Q: What is the target, and where does the binder sit on it?

A: It is asparagine synthase from Bifidobacterium, possibly just one domain. The site is mostly helical, bordered by a strand and loops. All structures and binding effects described here are computed, not measured.

Q: The target sequence is: MQTDDTMANTSLKDQISLYPKEGGAIVFVNDTGEYLQINEIGRIILDGLMHGKTVEDCTNEIAEEYRADRQIIVRDTERFLADMGKHVRL

The binder, a 121-residue nanobody, starts as: EVQLVESGGGLVQPGGSLRLSCAASGFTDTFPLMAWYRQAPGKGRELVAGIFIGGRAFYADSVKGRFTISRDNAKNTLYLQMNSLRPEDTAVYYCAADDRYTDIVDSFDHWGQGTLVTVSS

Computed backbone of the complex, before any changes:
Amino acid sequence: MQTDDTMANTSLKDQISLYPKEGGAIVFVNDTGEYLQINEIGRIILDGLMHGKTVEDCTNEIAEEYRADRQIIVRDTERFLADMGKHVRL
Amino acid sequence: EVQLVESGGGLVQPGGSLRLSCAASGFTDTFPLMAWYRQAPGKGRELVAGIFIGGRAFYADSVKGRFTISRDNAKNTLYLQMNSLRPEDTAVYYCAADDRYTDIVDSFDHWGQGTLVTVSS
């Protein structure tokens, strides 16, 4: 039985391309050719994860920069990442 | 139920100014994100500007330096000051509000009915 090497470490940076635009970014999903539109907070999260930051690092930075309620930004980030998980492996 | 009602649209000459307002009714607490979109005849709806609850704003390139978005959280009201108006700014302007700081589909939970801005000689 063949072992599928696609279960090896496929990082987020290998799965998507981010194209900055006003108010956020366009996400291109490399495997499917899908385009997703996200706002600047979503861009900060994905860019941070692509460069080795933890989710907690991203949410702390966003809460400070945007003066956001920390519990709400954590909840919204978790929802955002769950939705991203429908398109990419997180 | 939340309703967003835009006002302040009208006919203005090129180079003129208008100030749009958007009032929320059916009051909820303060929205994390509010925005203005516009739709010109025969074109898709496009972002004009957005503003987060803390006051950080962002703009489409086409309006940067000419338009200013602001909000009054106590009145739950969104504003758009439009200066140096051009014929290409002619559109129906929509107020939008979101219950979330971020989402994978750049869609808003609540939309207004729109207010028409016509920039013509």

How are positions numbered?

A: Sequentially along each chain, without an antibody numbering scheme. Each candidate makes one change to the running best, initially this nanobody.

Q: How does Asp103Glu, in CDR3, change affinity for the target?

A: It probably lowers it greatly. Asp103 lies near the target's Asp83, another negative charge. Glutamate keeps that charge on a longer side chain, and the candidate cannot be placed reliably on the target.

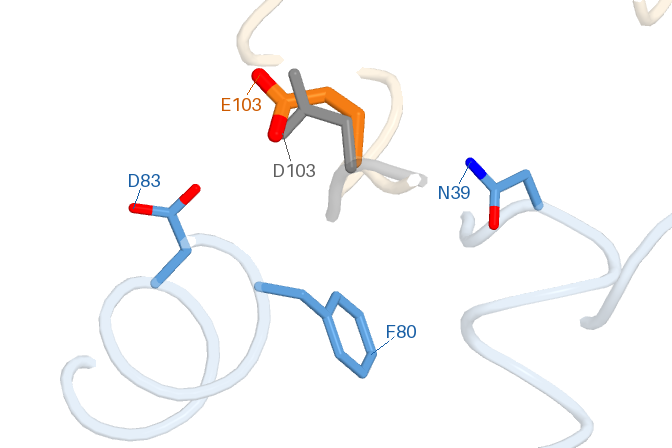
Asp103Glu, with the old side chain gray, the new one orange, and target residues Asn39, Phe80 and Asp83 blue. Throughout, dashed lines are the polar contacts of just the one model drawn; a bond that most other predictions lack is treated as absent in the text.

Q: If Asp99Asn, in CDR3, were the only difference, would binding remain the same?

A: No, it is predicted to decrease. Asp99 only grazes the target's Arg75 and Asp76, and asparagine leaves the binding arrangement uncertain. Losing a negative charge near that arginine may matter, but such faint contacts settle little.

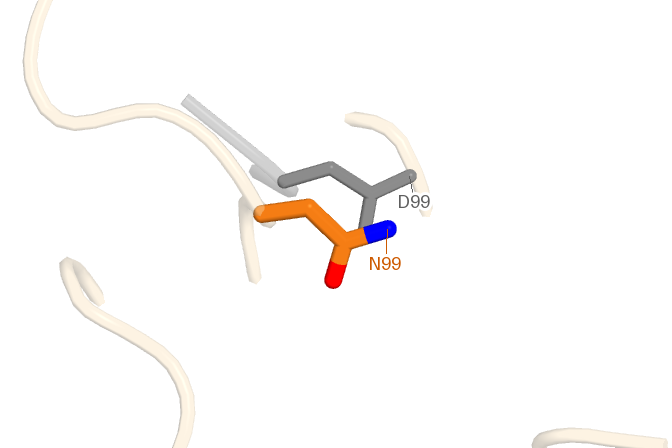
Asp99Asn, with no target residue near enough to show.

Q: Does the Tyr101Ile candidate bind more tightly than the running best?

A: Yes, in the predictions, and it becomes the running best. Both CDR3 residues make backbone hydrogen bonds to the target's Asn39 and Asp76 and touch its Ile41 and Ile73. Isoleucine trades packing against target Ala68 and Ile72 for Asp76, while the binder's Arg100 gains a salt bridge to target Asp83. A smaller hydrophobic side chain may seat the loop better.

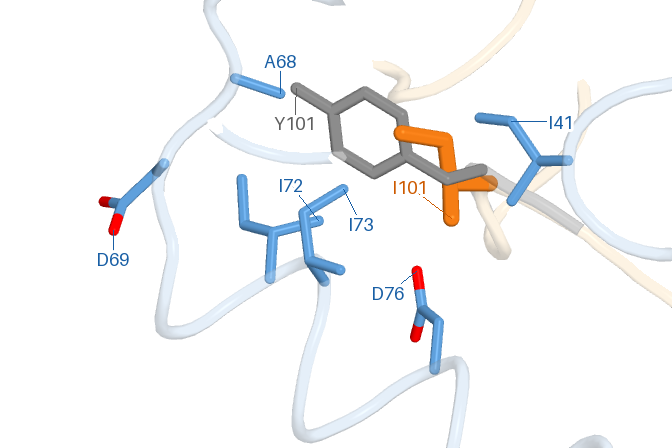
Tyr101Ile among target residues Ile41, Ala68, Ile72, Ile73 and Asp76.

Q: Does Asp103Arg hurt or help binding?

A: It hurts predicted binding badly. A positive charge near the target's Asp83 sounds attractive, yet no dependable complex emerges, so charge matching alone seems insufficient.

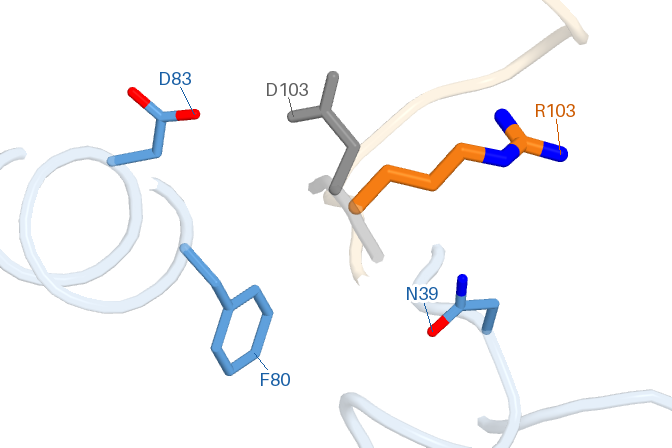
Asp103Arg beside target residues Asn39, Phe80 and Asp83.

Q: What does Asp103Tyr do to affinity?

A: It sharply reduces computed affinity. The aromatic side chain removes the like charge near target Asp83, but there is no trustworthy placement from which to read a cause.

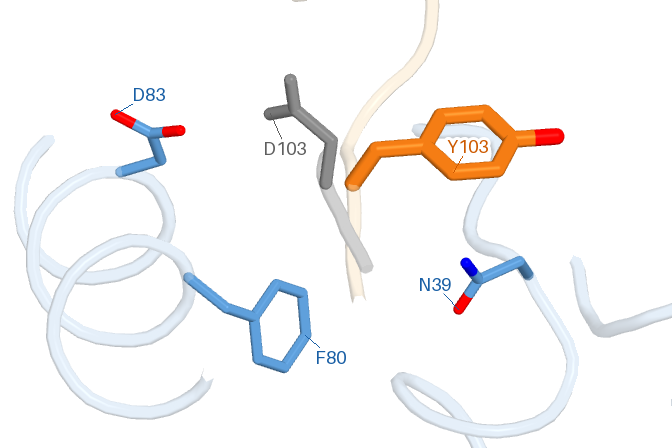
Asp103Tyr with the target's Asn39, Phe80 and Asp83.

Q: Characterise the effect of Arg100Gln, in CDR3.

A: Very unfavourable, as modelled. Arg100 rests against the target's Asp76 and Arg79 and, despite the nearby like charge, forms a salt bridge to its Asp83. Shorter, neutral glutamine cannot make that bridge, which may be why the candidate finds no settled position.

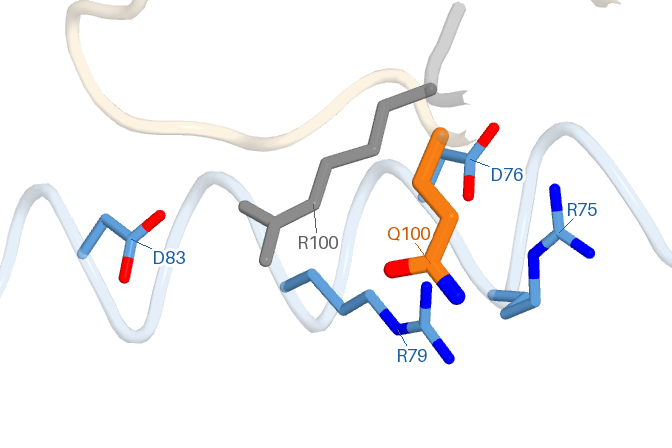
Arg100Gln laid onto the earlier design's pose, with target Arg75, Asp76, Arg79 and Asp83.

Q: How does Val105Gly, also in CDR3, change affinity?

A: It probably raises it, and the change is kept. Valine hardly reaches the target's Gln37, whereas glycine forms a backbone-to-backbone hydrogen bond with this strand residue. The binder's Ile104 also gains contact with target Leu36, and its Ile53 with target Ala68. Removing a branched side chain may let the loop lie closer to the strand.

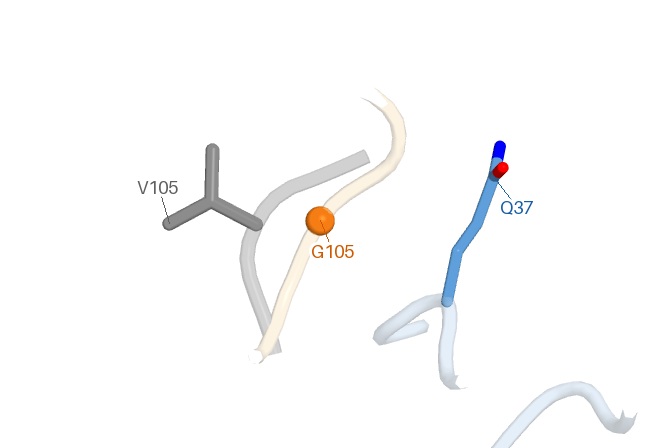
Val105Gly next to the target's Gln37.

Q: With Gly54Val, in CDR2, as the only difference, would binding stay the same?

A: No, a large decrease is expected. Gly54 brushes the target's Tyr66 and Arg67, and with valine the binder's placement becomes doubtful. The loop may need glycine's small size or backbone freedom.

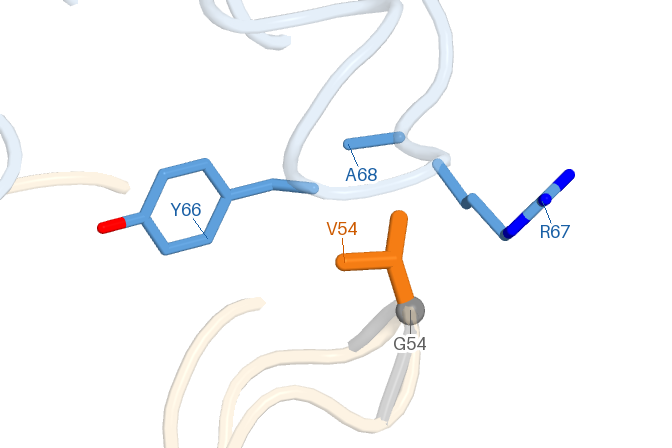
Gly54Val laid onto the earlier design's pose, with target Tyr66, Arg67 and Ala68.

Q: Does the Thr102His candidate bind more tightly than the running best?

A: No, predicted binding is far weaker. In CDR3, Thr102 hydrogen-bonds to the target's Asn39 and Gly42 backbone while nestling against its Ile41 and Phe80. Histidine gives no reliable complex, plausibly because its ring cannot fit where a hydroxyl and a methyl do both jobs.

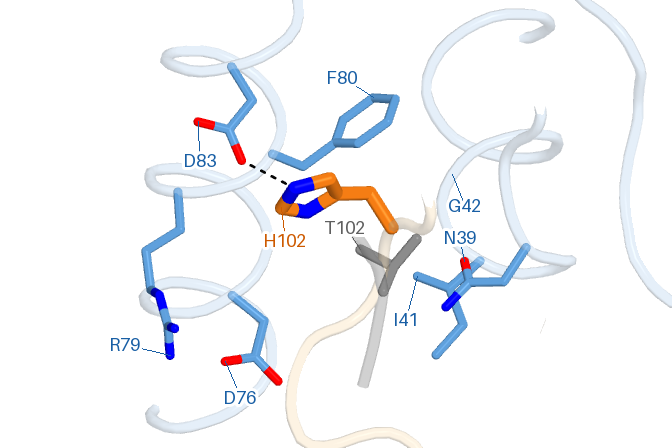
Thr102His amid target residues including Asn39, Ile41, Gly42 and Phe80.

Q: Say whether Ile101Phe hurts or helps.

A: It hurts modelled binding. The backbone hydrogen bonds survive, but packing shifts from the target's Ile41 and Asp76 to its Ala68 and Ile72. Binder residues Pro32, Phe52 and Ile53 lose their respective contacts with target Ile72, Asn39 and Ala68, suggesting that the ring displaces neighbouring loops.

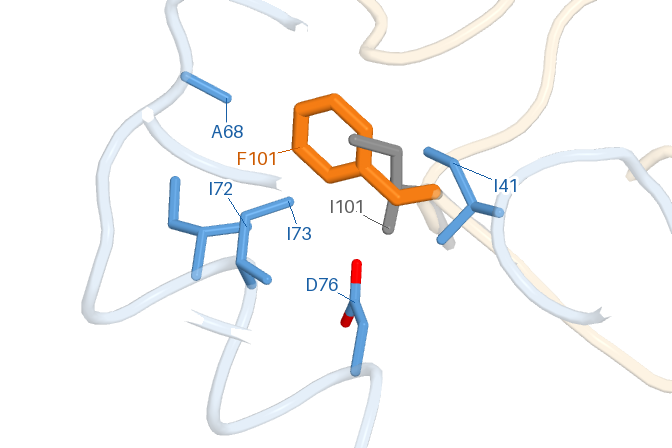
Ile101Phe among the target's Ile41, Ala68, Ile72, Ile73 and Asp76.

Q: What does Asp103Ile do to affinity?

A: It is predicted to reduce it greatly. Isoleucine removes the negative charge near target Asp83, yet the binding arrangement becomes unclear. Its branching might strain the loop, though the contacts offer no explanation.

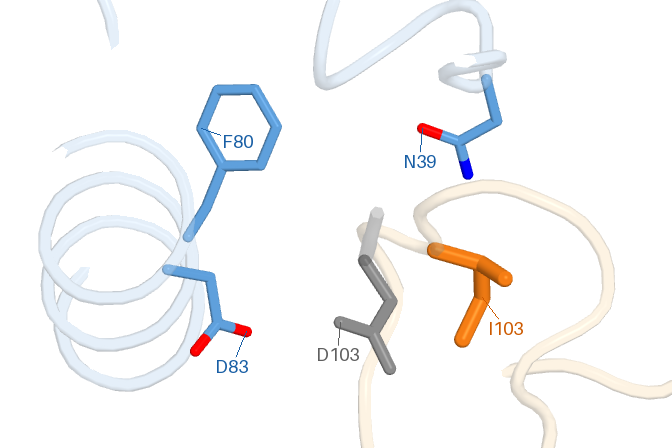
Asp103Ile near target residues Asn39, Phe80 and Asp83.

Q: Characterise the effect of Phe52Val, in CDR2.

A: Strongly unfavourable in the predictions. Phe52 lies against the target's Asn39, Ile41 and Tyr66. Valine is probably too short to span that patch, and the candidate has no convincing fit.

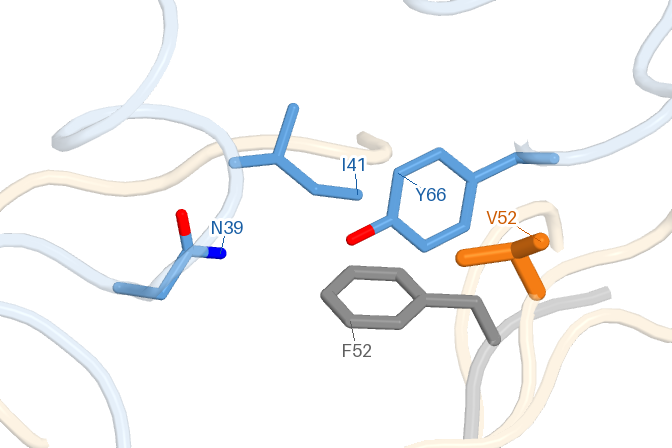
Phe52Val facing the target's Asn39, Ile41 and Tyr66.

Q: How does Arg56Asn, in the same loop, change affinity?

A: It probably lowers it a great deal. Arg56 lies along the target's Glu65 and Tyr66, forming a salt bridge with the glutamate. Asparagine lacks both the reach and the charge, which may explain why no firm placement appears.

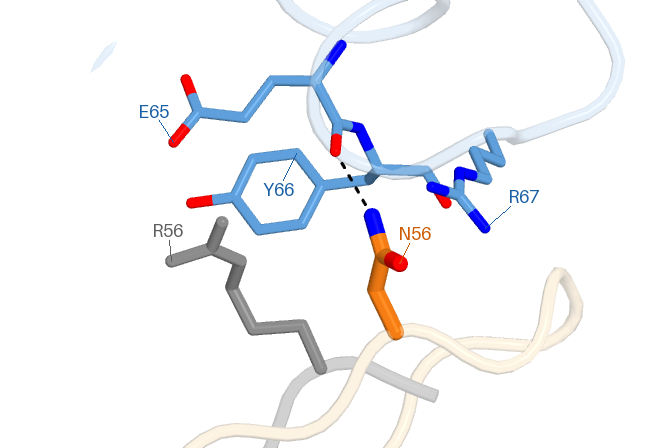
Arg56Asn with target residues Glu65, Tyr66 and Arg67.

Q: If Ile101Tyr were the only difference from the running best, would binding remain the same?

A: No, computed binding falls steeply. Isoleucine's packing against target Ile41, Ile73 and Asp76 gives way to an uncertain complex. Although the starting design accommodates tyrosine, every comparison here suggests that isoleucine fits better than an aromatic ring.

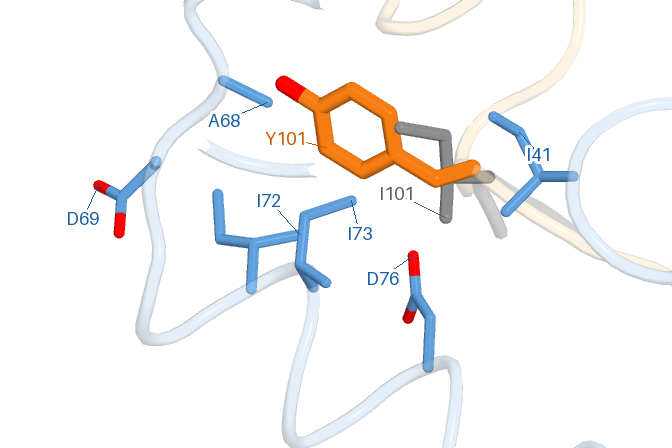
Ile101Tyr among target residues Ile41, Ala68, Ile72, Ile73 and Asp76.

Q: Does Asp103Arg, made on the current running best, give tighter binding?

A: Yes, tighter binding is predicted, and this candidate becomes the running best. Arginine only skims the target's Gln37, Ile38 and Phe80, so the gain may come from relieving repulsion with its Asp83; no new salt bridge appears. The earlier Asp103Arg candidate differs only in having valine at binder position 105, suggesting that glycine there lets the loop accommodate arginine.

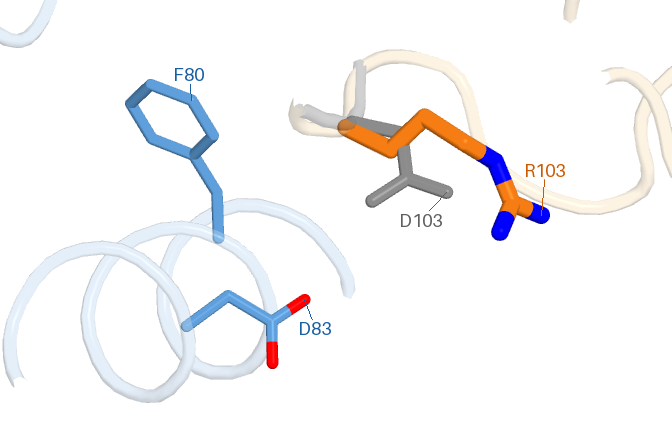
Asp103Arg beside the target's Phe80 and Asp83.

Q: Does Phe52Met hurt or help?

A: It hurts severely, as modelled. Methionine still touches the target's Ile41 and Tyr66 but loses its Asn39. Together with the valine result, this suggests that the patch needs a broad, flat ring as well as hydrophobicity.

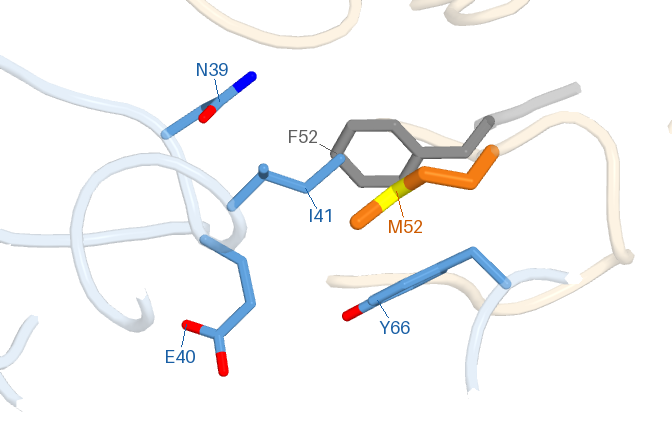
Phe52Met with target residues Asn39, Glu40, Ile41 and Tyr66.

Q: What does Arg56His do to affinity?

A: It greatly reduces expected affinity and leaves the binder's position unresolved. Histidine is shorter and mostly neutral, so, like asparagine, it probably cannot replace arginine's salt bridge to target Glu65 and its reach along target Tyr66.

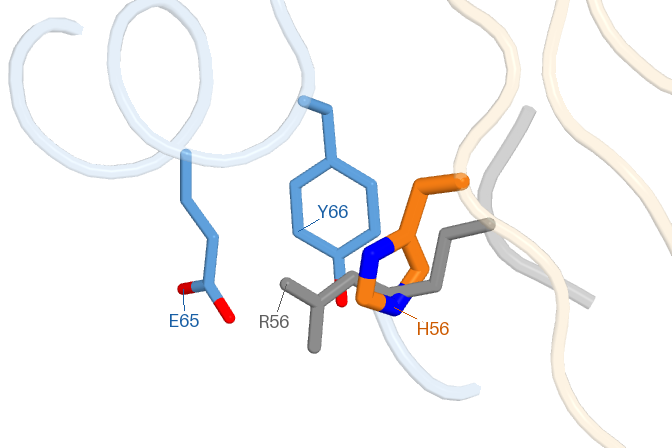
Arg56His next to the target's Glu65 and Tyr66.

Q: Characterise the effect of Gly105Ala.

A: Unfavourable: predicted binding suffers. The backbone hydrogen bond to target Gln37 remains, so the contacts do not explain the loss. Since glycine outperforms both alanine and valine, the loop may favour a shape that is easiest without a side chain.

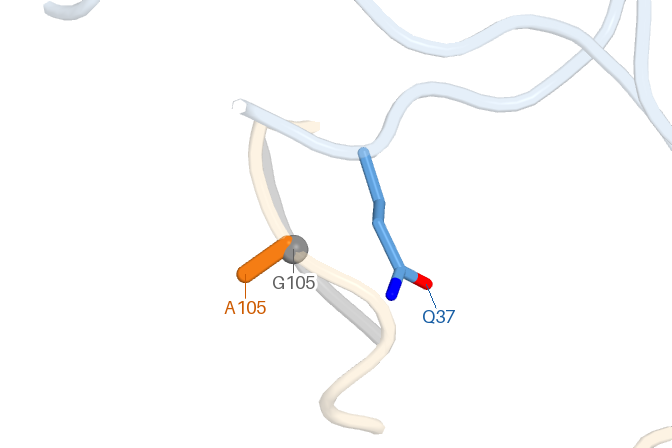
Gly105Ala beside target residue Gln37.

Q: How does Tyr59His, in CDR2, change affinity?

A: It probably leaves it about the same, and the running best keeps tyrosine. Tyr59 scarcely meets the target's Glu22, and histidine makes no lasting contact, consistent with a peripheral position.

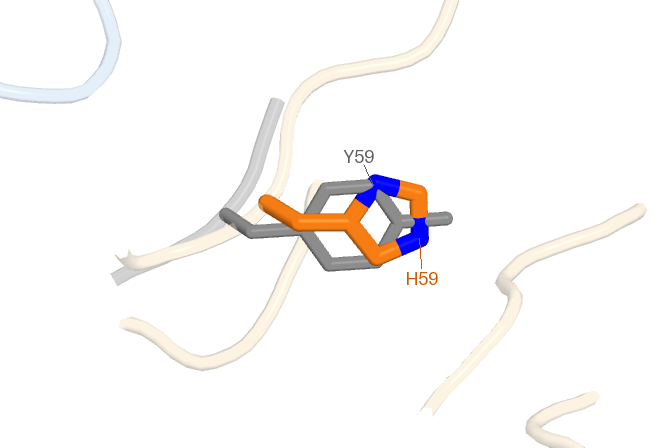
Tyr59His, with no target residue close enough to draw.

Q: Which design is best overall?

A: The one carrying Tyr101Ile, Val105Gly and Asp103Arg. It is predicted to bind far better than the start, with a confidently modelled interface.

Its sequence is: EVQLVESGGGLVQPGGSLRLSCAASGFTDTFPLMAWYRQAPGKGRELVAGIFIGGRAFYADSVKGRFTISRDNAKNTLYLQMNSLRPEDTAVYYCAADDRITRIGDSFDHWGQGTLVTVSS

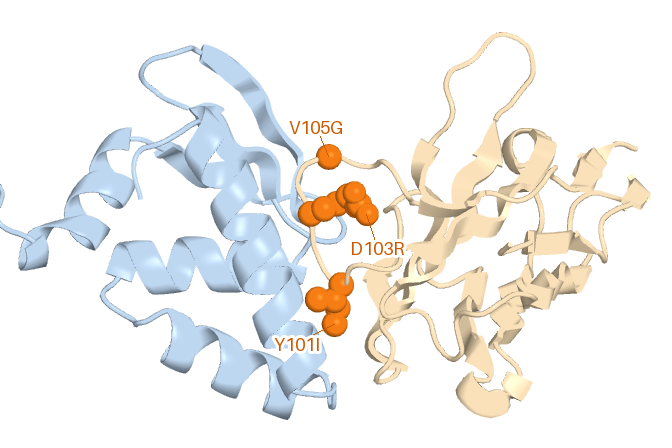
The whole final complex, with the target pale blue, the binder pale orange and the side chains that differ from the start as orange spheres.

Q: What does this target want from a binder?

A: The predictions favour a CDR3 that fits closely against the helices and the neighbouring strand. In the binder, that means long, positive Arg100 reaching target Asp83, aliphatic Ile101 against target Ile41 and Ile73, and small, polar Thr102 bonding to target Asn39 and Gly42. Gly105 pairs with the backbone of target Gln37, and aspartate is preferred to asparagine at binder position 99. The binder's Ile104, never varied, covers a largely hydrophobic patch including target Leu36, Phe80 and Met84.

In CDR2, they favour aromatic Phe52 against target Asn39, Ile41 and Tyr66, glycine at position 54, and positive Arg56 paired with target Glu65.

They disfavour rings at binder positions 101 and 102, added bulk at 54 and 105, non-aromatic replacements at 52, and shorter, neutral residues at 56 and 100. At position 103, simply removing the negative charge is not enough: arginine is the only replacement tried that improves predicted binding, and only with Gly105 in place.